Side-chain replacements in a minibinder against a perlucin-like protein

The starting design was a helical minibinder of 93 residues, modelled with its second and third helices lying against a mostly loop-built surface of the perlucin-like protein from Mya arenaria. All structures and binding changes described here were predicted by computation, and none was measured.

Target sequence: MNNIFGLLLLFMTLTGCWATNCQDNFLAFHGSCYLFGDIQLSFYEAEHYCNQHDAHLVHVDDSLEGDFLKEHLRHLKPFDLWWMGLTDEIAEGHFVWTDDNTPAQYTDWHASQPNGGVEDCVVFAAYFGFQWGDLDCTAKENFICEIQSGEAEVVG

Starting design: QSIFERFEKLEAKAAAEAASSSSSSSSSSKAIKSKALLALAKEHMKDTADKLSKKDLRKFARKAKKLREKFLEGESIEEILEQLDDLYKKAMQ

The predicted pose of the binder on its target:
């Protein structure tokens, strides 16, 4: 009977959890929408770009989201670096998410990271297997925008 | 081990994987070599991640990407490996 419970779970996921419509070029995952921006921008230029699409630079809440993004990036652009919405320029010495100014609790730093000083911005880095590294915020890199699941527009 | 020996091992791995798929094309000597070039660059980045500055790692990744693209556009594997060897030697100073 394991197949019947599996089928019920599948039906529930098919009928309920994908009501979120993402705008063009956004990828849906677990109620969030992600845009993978392939134009190299500085951290704050990328943040502005995301805001123009009613999004923000990606905020990684947990390992489920983090692992999805790393796996997608490995297949999409295996050599590139990608901004996320994490920096210590706003809160001295502490990395906070720029969309809500909360400190990062889940992290996936590469073992030698962070090490770039007090005003660093954070990337998924190809040379770290897409674990996290800090980088000069003026560097021009790809970026990921997100519309978080709690902001789903279909209210009726 | 030289870059050519490491490439040959990675090429053999990619070829073994391709042989276990039921493709009849000799795809793909070019595709196999392209996968091996990617794997070679990933090994180097992994080996040097804690030895090089992030600035140098970014430069290496960018140049390795361009060299793999040149191979796909028709440049010979021998010329690509020579350029990668030079790139790797600079990175290991």
């Amino acid at each position: 009977m394991n197949n019947i419970f599996g089928l019920l779970l599948l039906f529930m996921t098919l009928t309920g959890c994908w009501a979120t419509n993402c705008q063009d070029n956004f990828l849906a995952f677990h109620g969030s929408c992600y845009l993978f921006g392939d134009i190299q921008l500085s951290f704050y230029e990328a943040e502005h770009y995301c805001n123009q699409h009613d999004a923000h630079l990606v905020h990684v809440d947990d390992s489920l989201e983090g692992d999805f993004l790393k796996e997608h990036l490995r297949h999409l652009k295996p050599f590139d670096l990608w901004w996320m919405g994490l920096t210590d320029e706003i809160a001295e010495g502490h990395f906070v998410w720029t969309d809500d100014n909360t400190p990062a609790q889940y992290t996936d730093w590469h073992a030698s990271q962070p090490n770039g000083g007090v005003e660093d911005c954070v990337v998924f880095a190809a040379y770290f297997g897409f674990q996290w590294g800090d980088l000069d915020c003026t560097a021009k890199e790809n970026f990921i925008c997100e519309i978080q699941s709690g902001e789903a527009e279909v209210v009726g | 081990q030289s870059i050519f020996e490491r490439f040959e091992k990675l090429e053999a791995k990619a070829a073994a994987e391709a042989a276990s798929s039921s493709s009849s094309s000799s795809s793909s000597s070019k595709a196999i070599k392209s996968k091996a070039l990617l794997a070679l660059a990933k090994e180097h980045m992994k080996d040097t991640a804690d030895k090089l500055s992030k600035k140098d790692l970014r430069k290496f990744a960018r140049k390795a990407k361009k060299l793999r693209e040149k191979f796909l556009e028709g440049e010979s594997i021998e010329e690509i490996l020579e350029q990668l060897d030079d790139l790797y030697k600079k990175a290991m100073q």

Binder residues L38, A41, A64, K65 and R68 surrounded the target's F79, while the binder's M45, A49, L57 and R58 covered a second aromatic patch, target Y127 and F128. Salt bridges joined binder K54, R58 and K65 to target D134, E141 and D80, respectively. Each mutant was made from and compared with the reference, meaning the best design up to that point.

L57Y was predicted to diminish binding. The leucine on helix 3 had rested against target Y127 and F128, and with tyrosine the model could not place the binder reliably. The larger ring may not have fitted there.

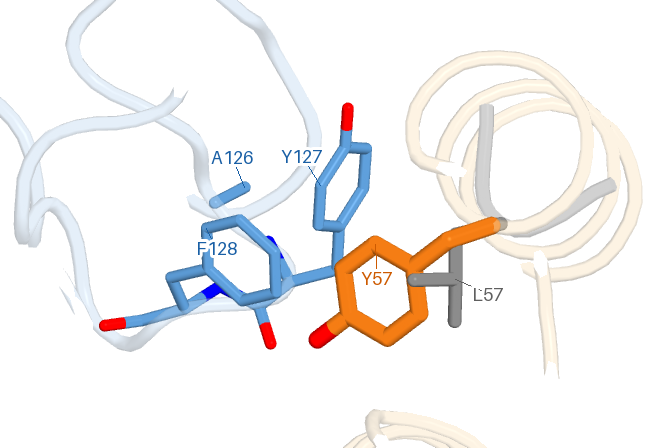
L57Y, overlaid on the earlier design's pose, with the old side chain in gray, the new one in orange and target A126, Y127 and F128 in blue. These views use one predicted model apiece and draw its polar contacts as dashes; the text counts only contacts that most of the models share.

K42E made the design more likely to bind, by the model, and this mutant became the reference. The lysine on helix 2 had only grazed target P78, whereas glutamate lay against target R74 and formed a salt bridge with it. That charge pairing probably outweighed the loss of binder D50's hydrogen bond to target H110 and of binder R58's contact with target L135.

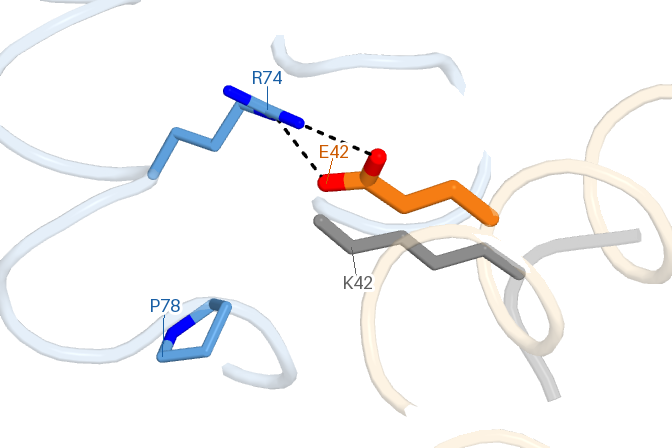
K42E with target R74 and P78.

With A49V, the model rated binding less likely. Alanine and valine both touched target F128 from helix 2, so the contacts did not explain the difference. Valine's branching suits helices less well, which may have contributed.

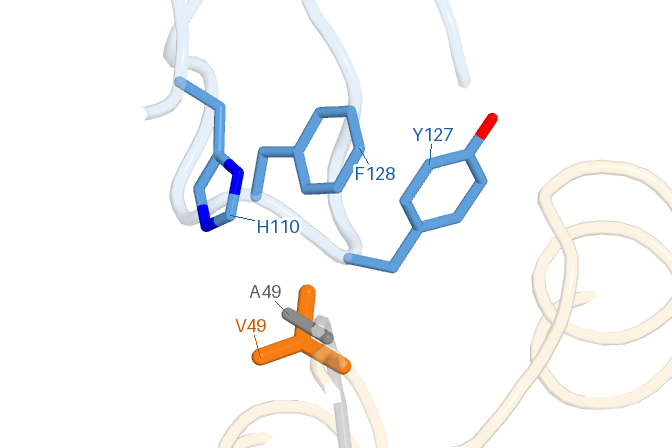
A49V with target H110, Y127 and F128.

L57W sharply diminished predicted binding. In the reference the leucine leaned on target Y127, but the tryptophan mutant had no dependable placement. Together with the tyrosine result, this suggested too little room for an aromatic side chain.

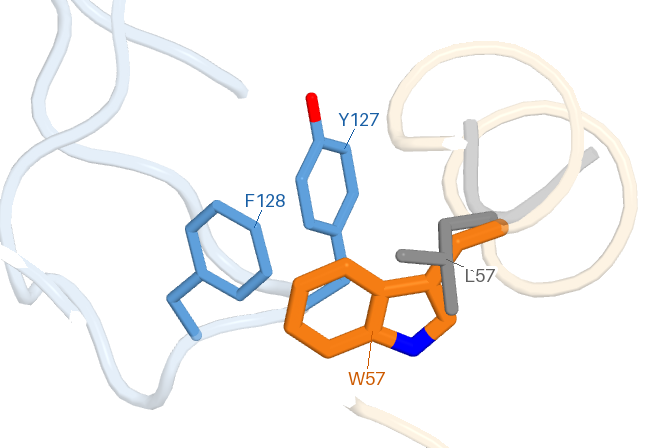
L57W, overlaid on the earlier design's pose, with target Y127 and F128.

L38M left the design far less likely to bind, by the model. The helix 2 leucine had sat against target P78 and F79, and with methionine the arrangement of the complex became uncertain. Both residues are hydrophobic, so leucine's branched shape may have mattered.

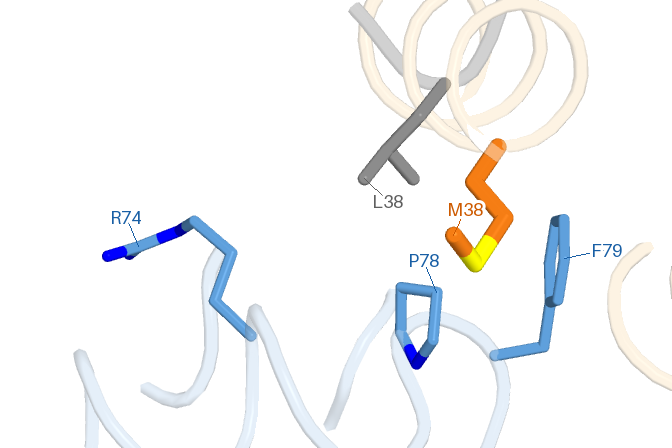
L38M with target R74, P78 and F79.

R58Y was predicted to boost binding and was carried forward with K42E. The helix 3 arginine had formed a salt bridge with target E141; tyrosine instead lay against target L81 and Y127. Covering these nonpolar surfaces was plausibly worth more than the ion pair. A close approach between like charges, binder K65 and target K77, also disappeared.

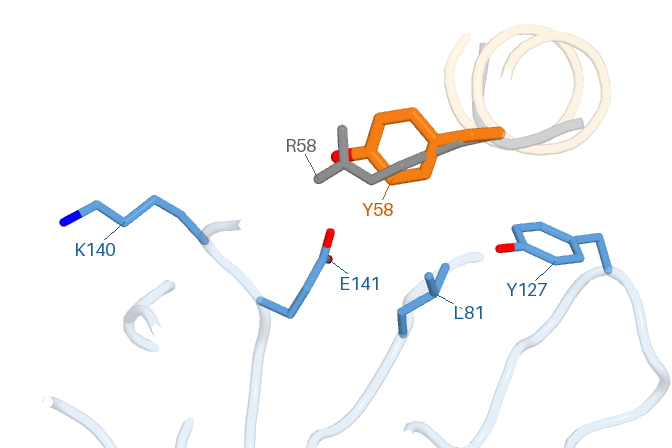
R58Y with target L81, Y127, K140 and E141.

S23D left predicted binding about the same and was not kept. Neither serine nor aspartate made a lasting contact with the target from this binder loop. Elsewhere, binder M45 exchanged a contact with target A126 for one with F79, to no evident effect.

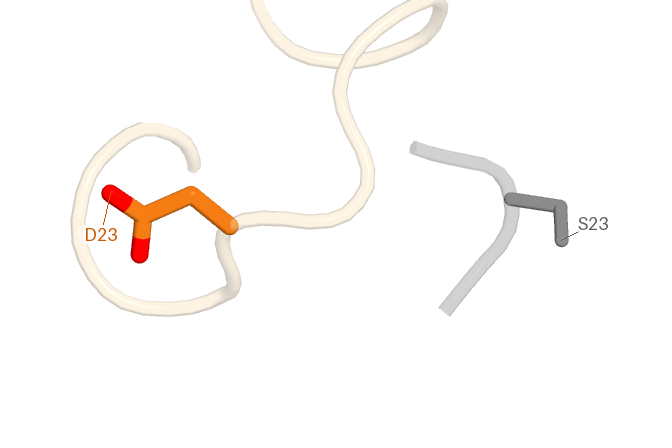
S23D, with the old binder overlaid on the new pose and no target residue near enough to draw.

R68Y made little difference to the modelled likelihood of binding, so the reference stood. Both side chains reached target F79 from helix 3, and the tyrosine ring may simply have stood in for arginine's long side chain. Binder D50 regained its hydrogen bond to target H110 without a clear benefit.

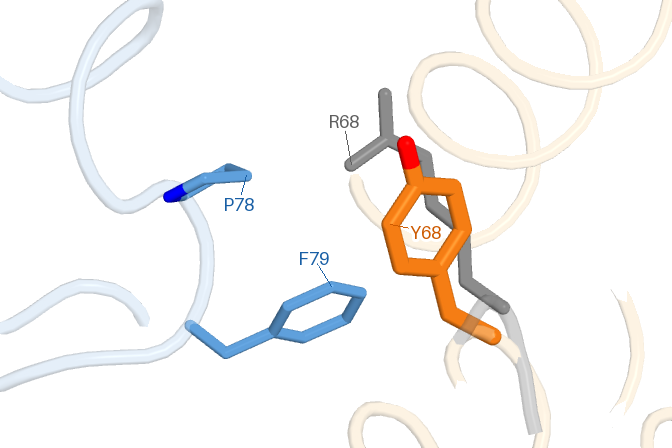
R68Y with target P78 and F79.

For K65D, the model predicted greatly diminished binding. The helix 3 lysine had both lain along target F79 and paired with target D80, and the mutant could not be positioned with confidence. Aspartate presumably offered the ring less surface while setting a negative charge near another.

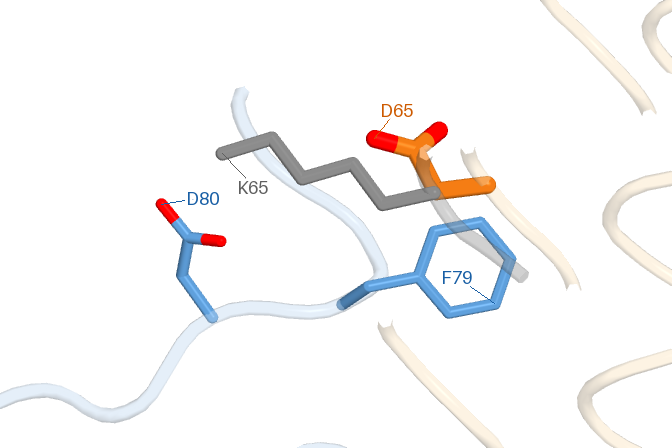
K65D with target F79 and D80.

The A49P mutant was much less likely to bind, by the model. Alanine had touched target F128, whereas proline gave no trustworthy complex. Proline lacks the backbone hydrogen that helices use for bonding and may have distorted the end of helix 2.

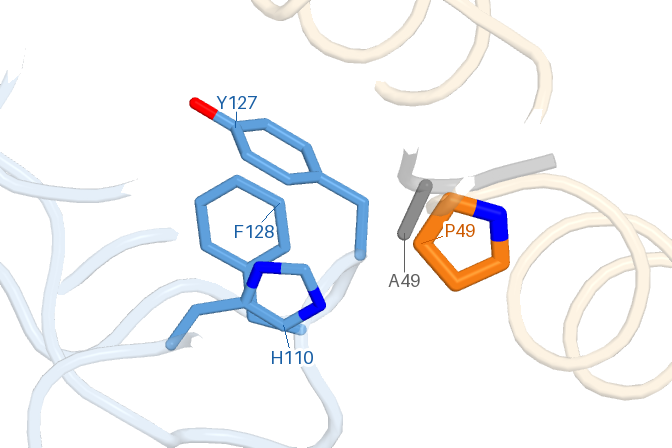
A49P with target H110, Y127 and F128.

D50Y was predicted to diminish binding severely. The aspartate, in the loop after helix 2, had only brushed target H110 and S112, yet with tyrosine the binder's position was unresolved. Such light contacts did not account for so large a loss, though the bulky ring may have disturbed the loop.

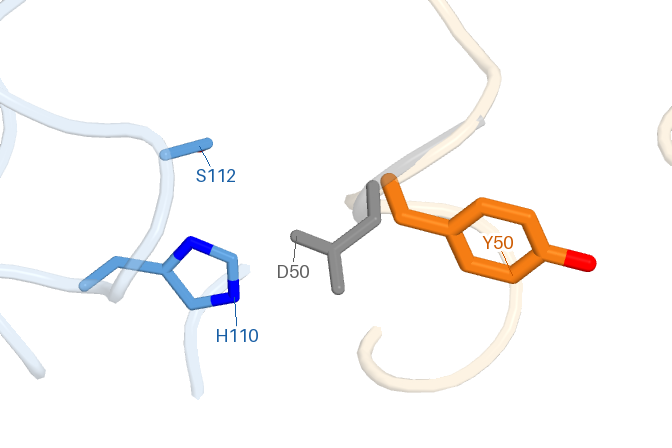
D50Y with target H110 and S112.

A49G made binding far less likely in the model, which found no convincing way to seat the mutant. Glycine removed the methyl group that met target F128 and probably loosened the helix. Valine, proline and glycine all favor helices less than alanine does, a possible common cause of their results.

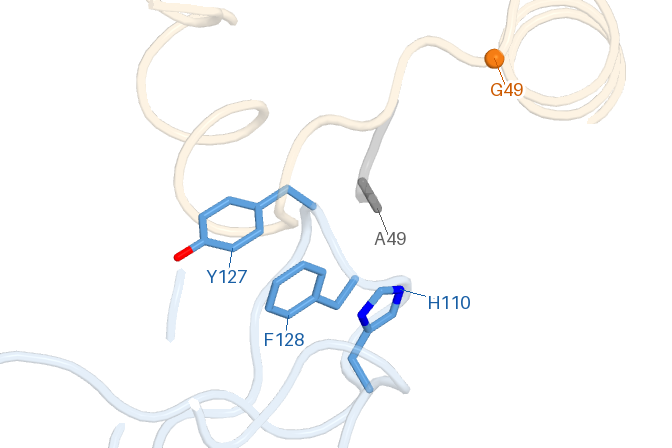
A49G, overlaid on the earlier design's pose, with target H110, Y127 and F128.

M45E strongly diminished computed binding. The methionine had extended from helix 2 to target A126 and Y127, and glutamate left the binding mode in doubt. Burying a charge against this largely nonpolar patch was probably costly.

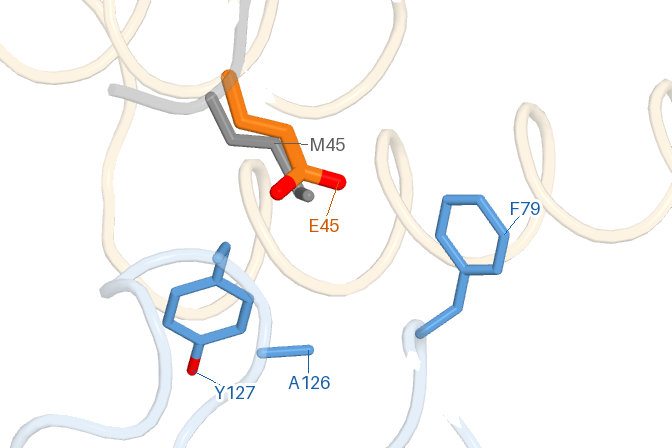
M45E, overlaid on the earlier design's pose, with target F79, A126 and Y127.

M45L yielded a design that the model judged far less likely to bind. Leucine kept the contact with target Y127 and touched F79 in place of A126. The same exchange had been harmless in the S23D mutant, so contacts alone did not explain the drop. The site may need a side chain that is long and flexible as well as nonpolar.

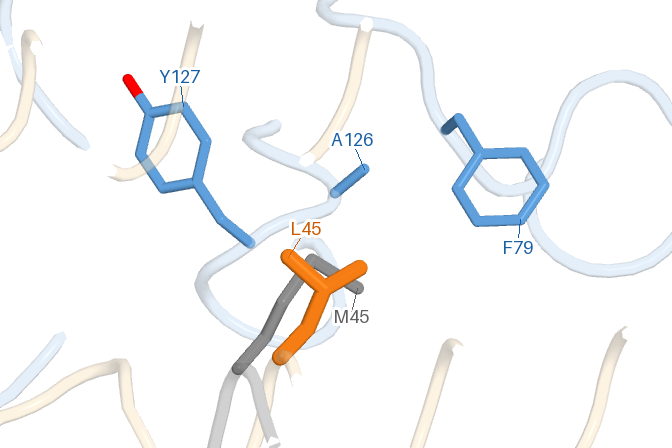
M45L with target F79, A126 and Y127.

With L38K, predicted binding diminished steeply. Leucine's fit against target P78 and F79 gave way to a poorly defined complex. Lysine is unbranched like methionine and adds a charge, again suggesting a preference for leucine's compact hydrophobic shape.

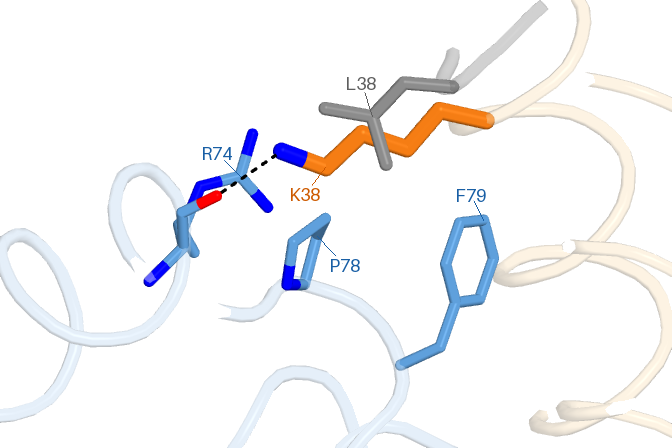
L38K with target R74, P78 and F79.

A64L boosted predicted binding and joined K42E/R58Y in the reference. Both alanine and leucine met target F79 from helix 3, but the larger leucine probably covered more of the ring. Binder M45 also gained a contact with target F79, and binder D50 recovered its hydrogen bond to target H110.

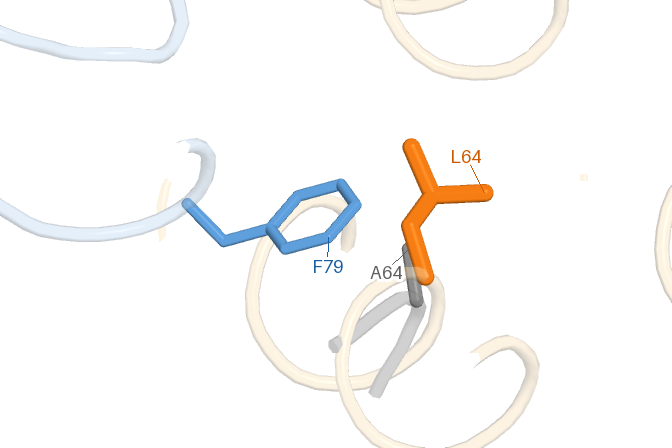
A64L with target F79.

The A61T mutant was about as likely to bind as the reference, by the model, and was not retained. The helix 3 alanine had been at the fringe of target F79 and Y127, while threonine made fuller contact with F79. Any gain may have been offset by its polar hydroxyl or its weaker preference for helices.

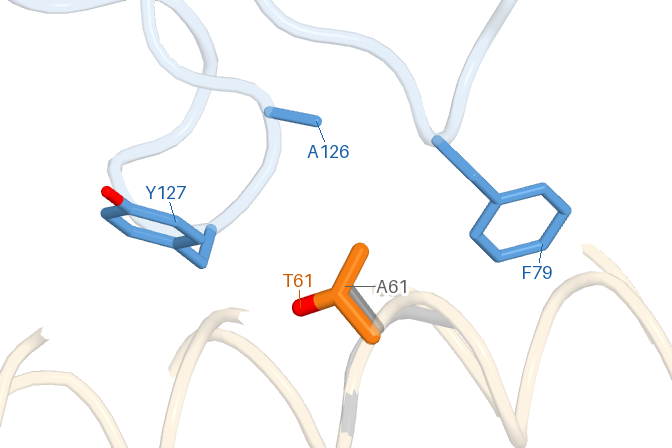
A61T with target F79, A126 and Y127.

The best design overall was K42E/R58Y/A64L. By the model, it was far more likely to bind than the starting design, and its interface was predicted with confidence.

Final design: QSIFERFEKLEAKAAAEAASSSSSSSSSSKAIKSKALLALAEEHMKDTADKLSKKDLYKFARKLKKLREKFLEGESIEEILEQLDDLYKKAMQ

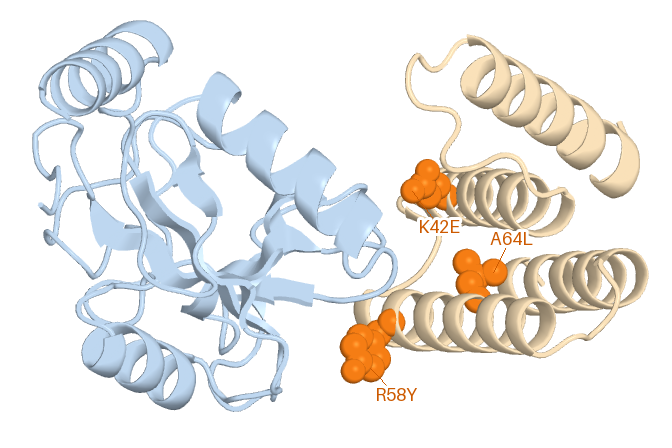
The whole final complex, with the target in pale blue, the binder in pale orange and the K42E/R58Y/A64L side chains as orange spheres.

The predictions favored a binder that covered both aromatic patches of the target with well-fitted, largely nonpolar side chains. Around target F79, that meant leucine at binder positions 38 and 64. Around target Y127 and F128, it meant methionine at 45, leucine at 57 and tyrosine at 58, with a small, helix-forming alanine at 49. Complementary polar residues bordered these patches: binder E42 faced target R74, binder K65 faced target D80, and binder D50 bonded to target H110. Binder K54 paired with target E119 and D134, although no replacement tested its importance.

Binder positions 23, 61 and 68 each tolerated the one replacement tried. The predictions argued against aromatic bulk at 50 or 57, charge at 38 or 45, an acid at 65 and poor helix formers at 49. They also disfavored exchanging leucine and methionine at 38 and 45, where the target appeared to select for side-chain shape as well as hydrophobicity.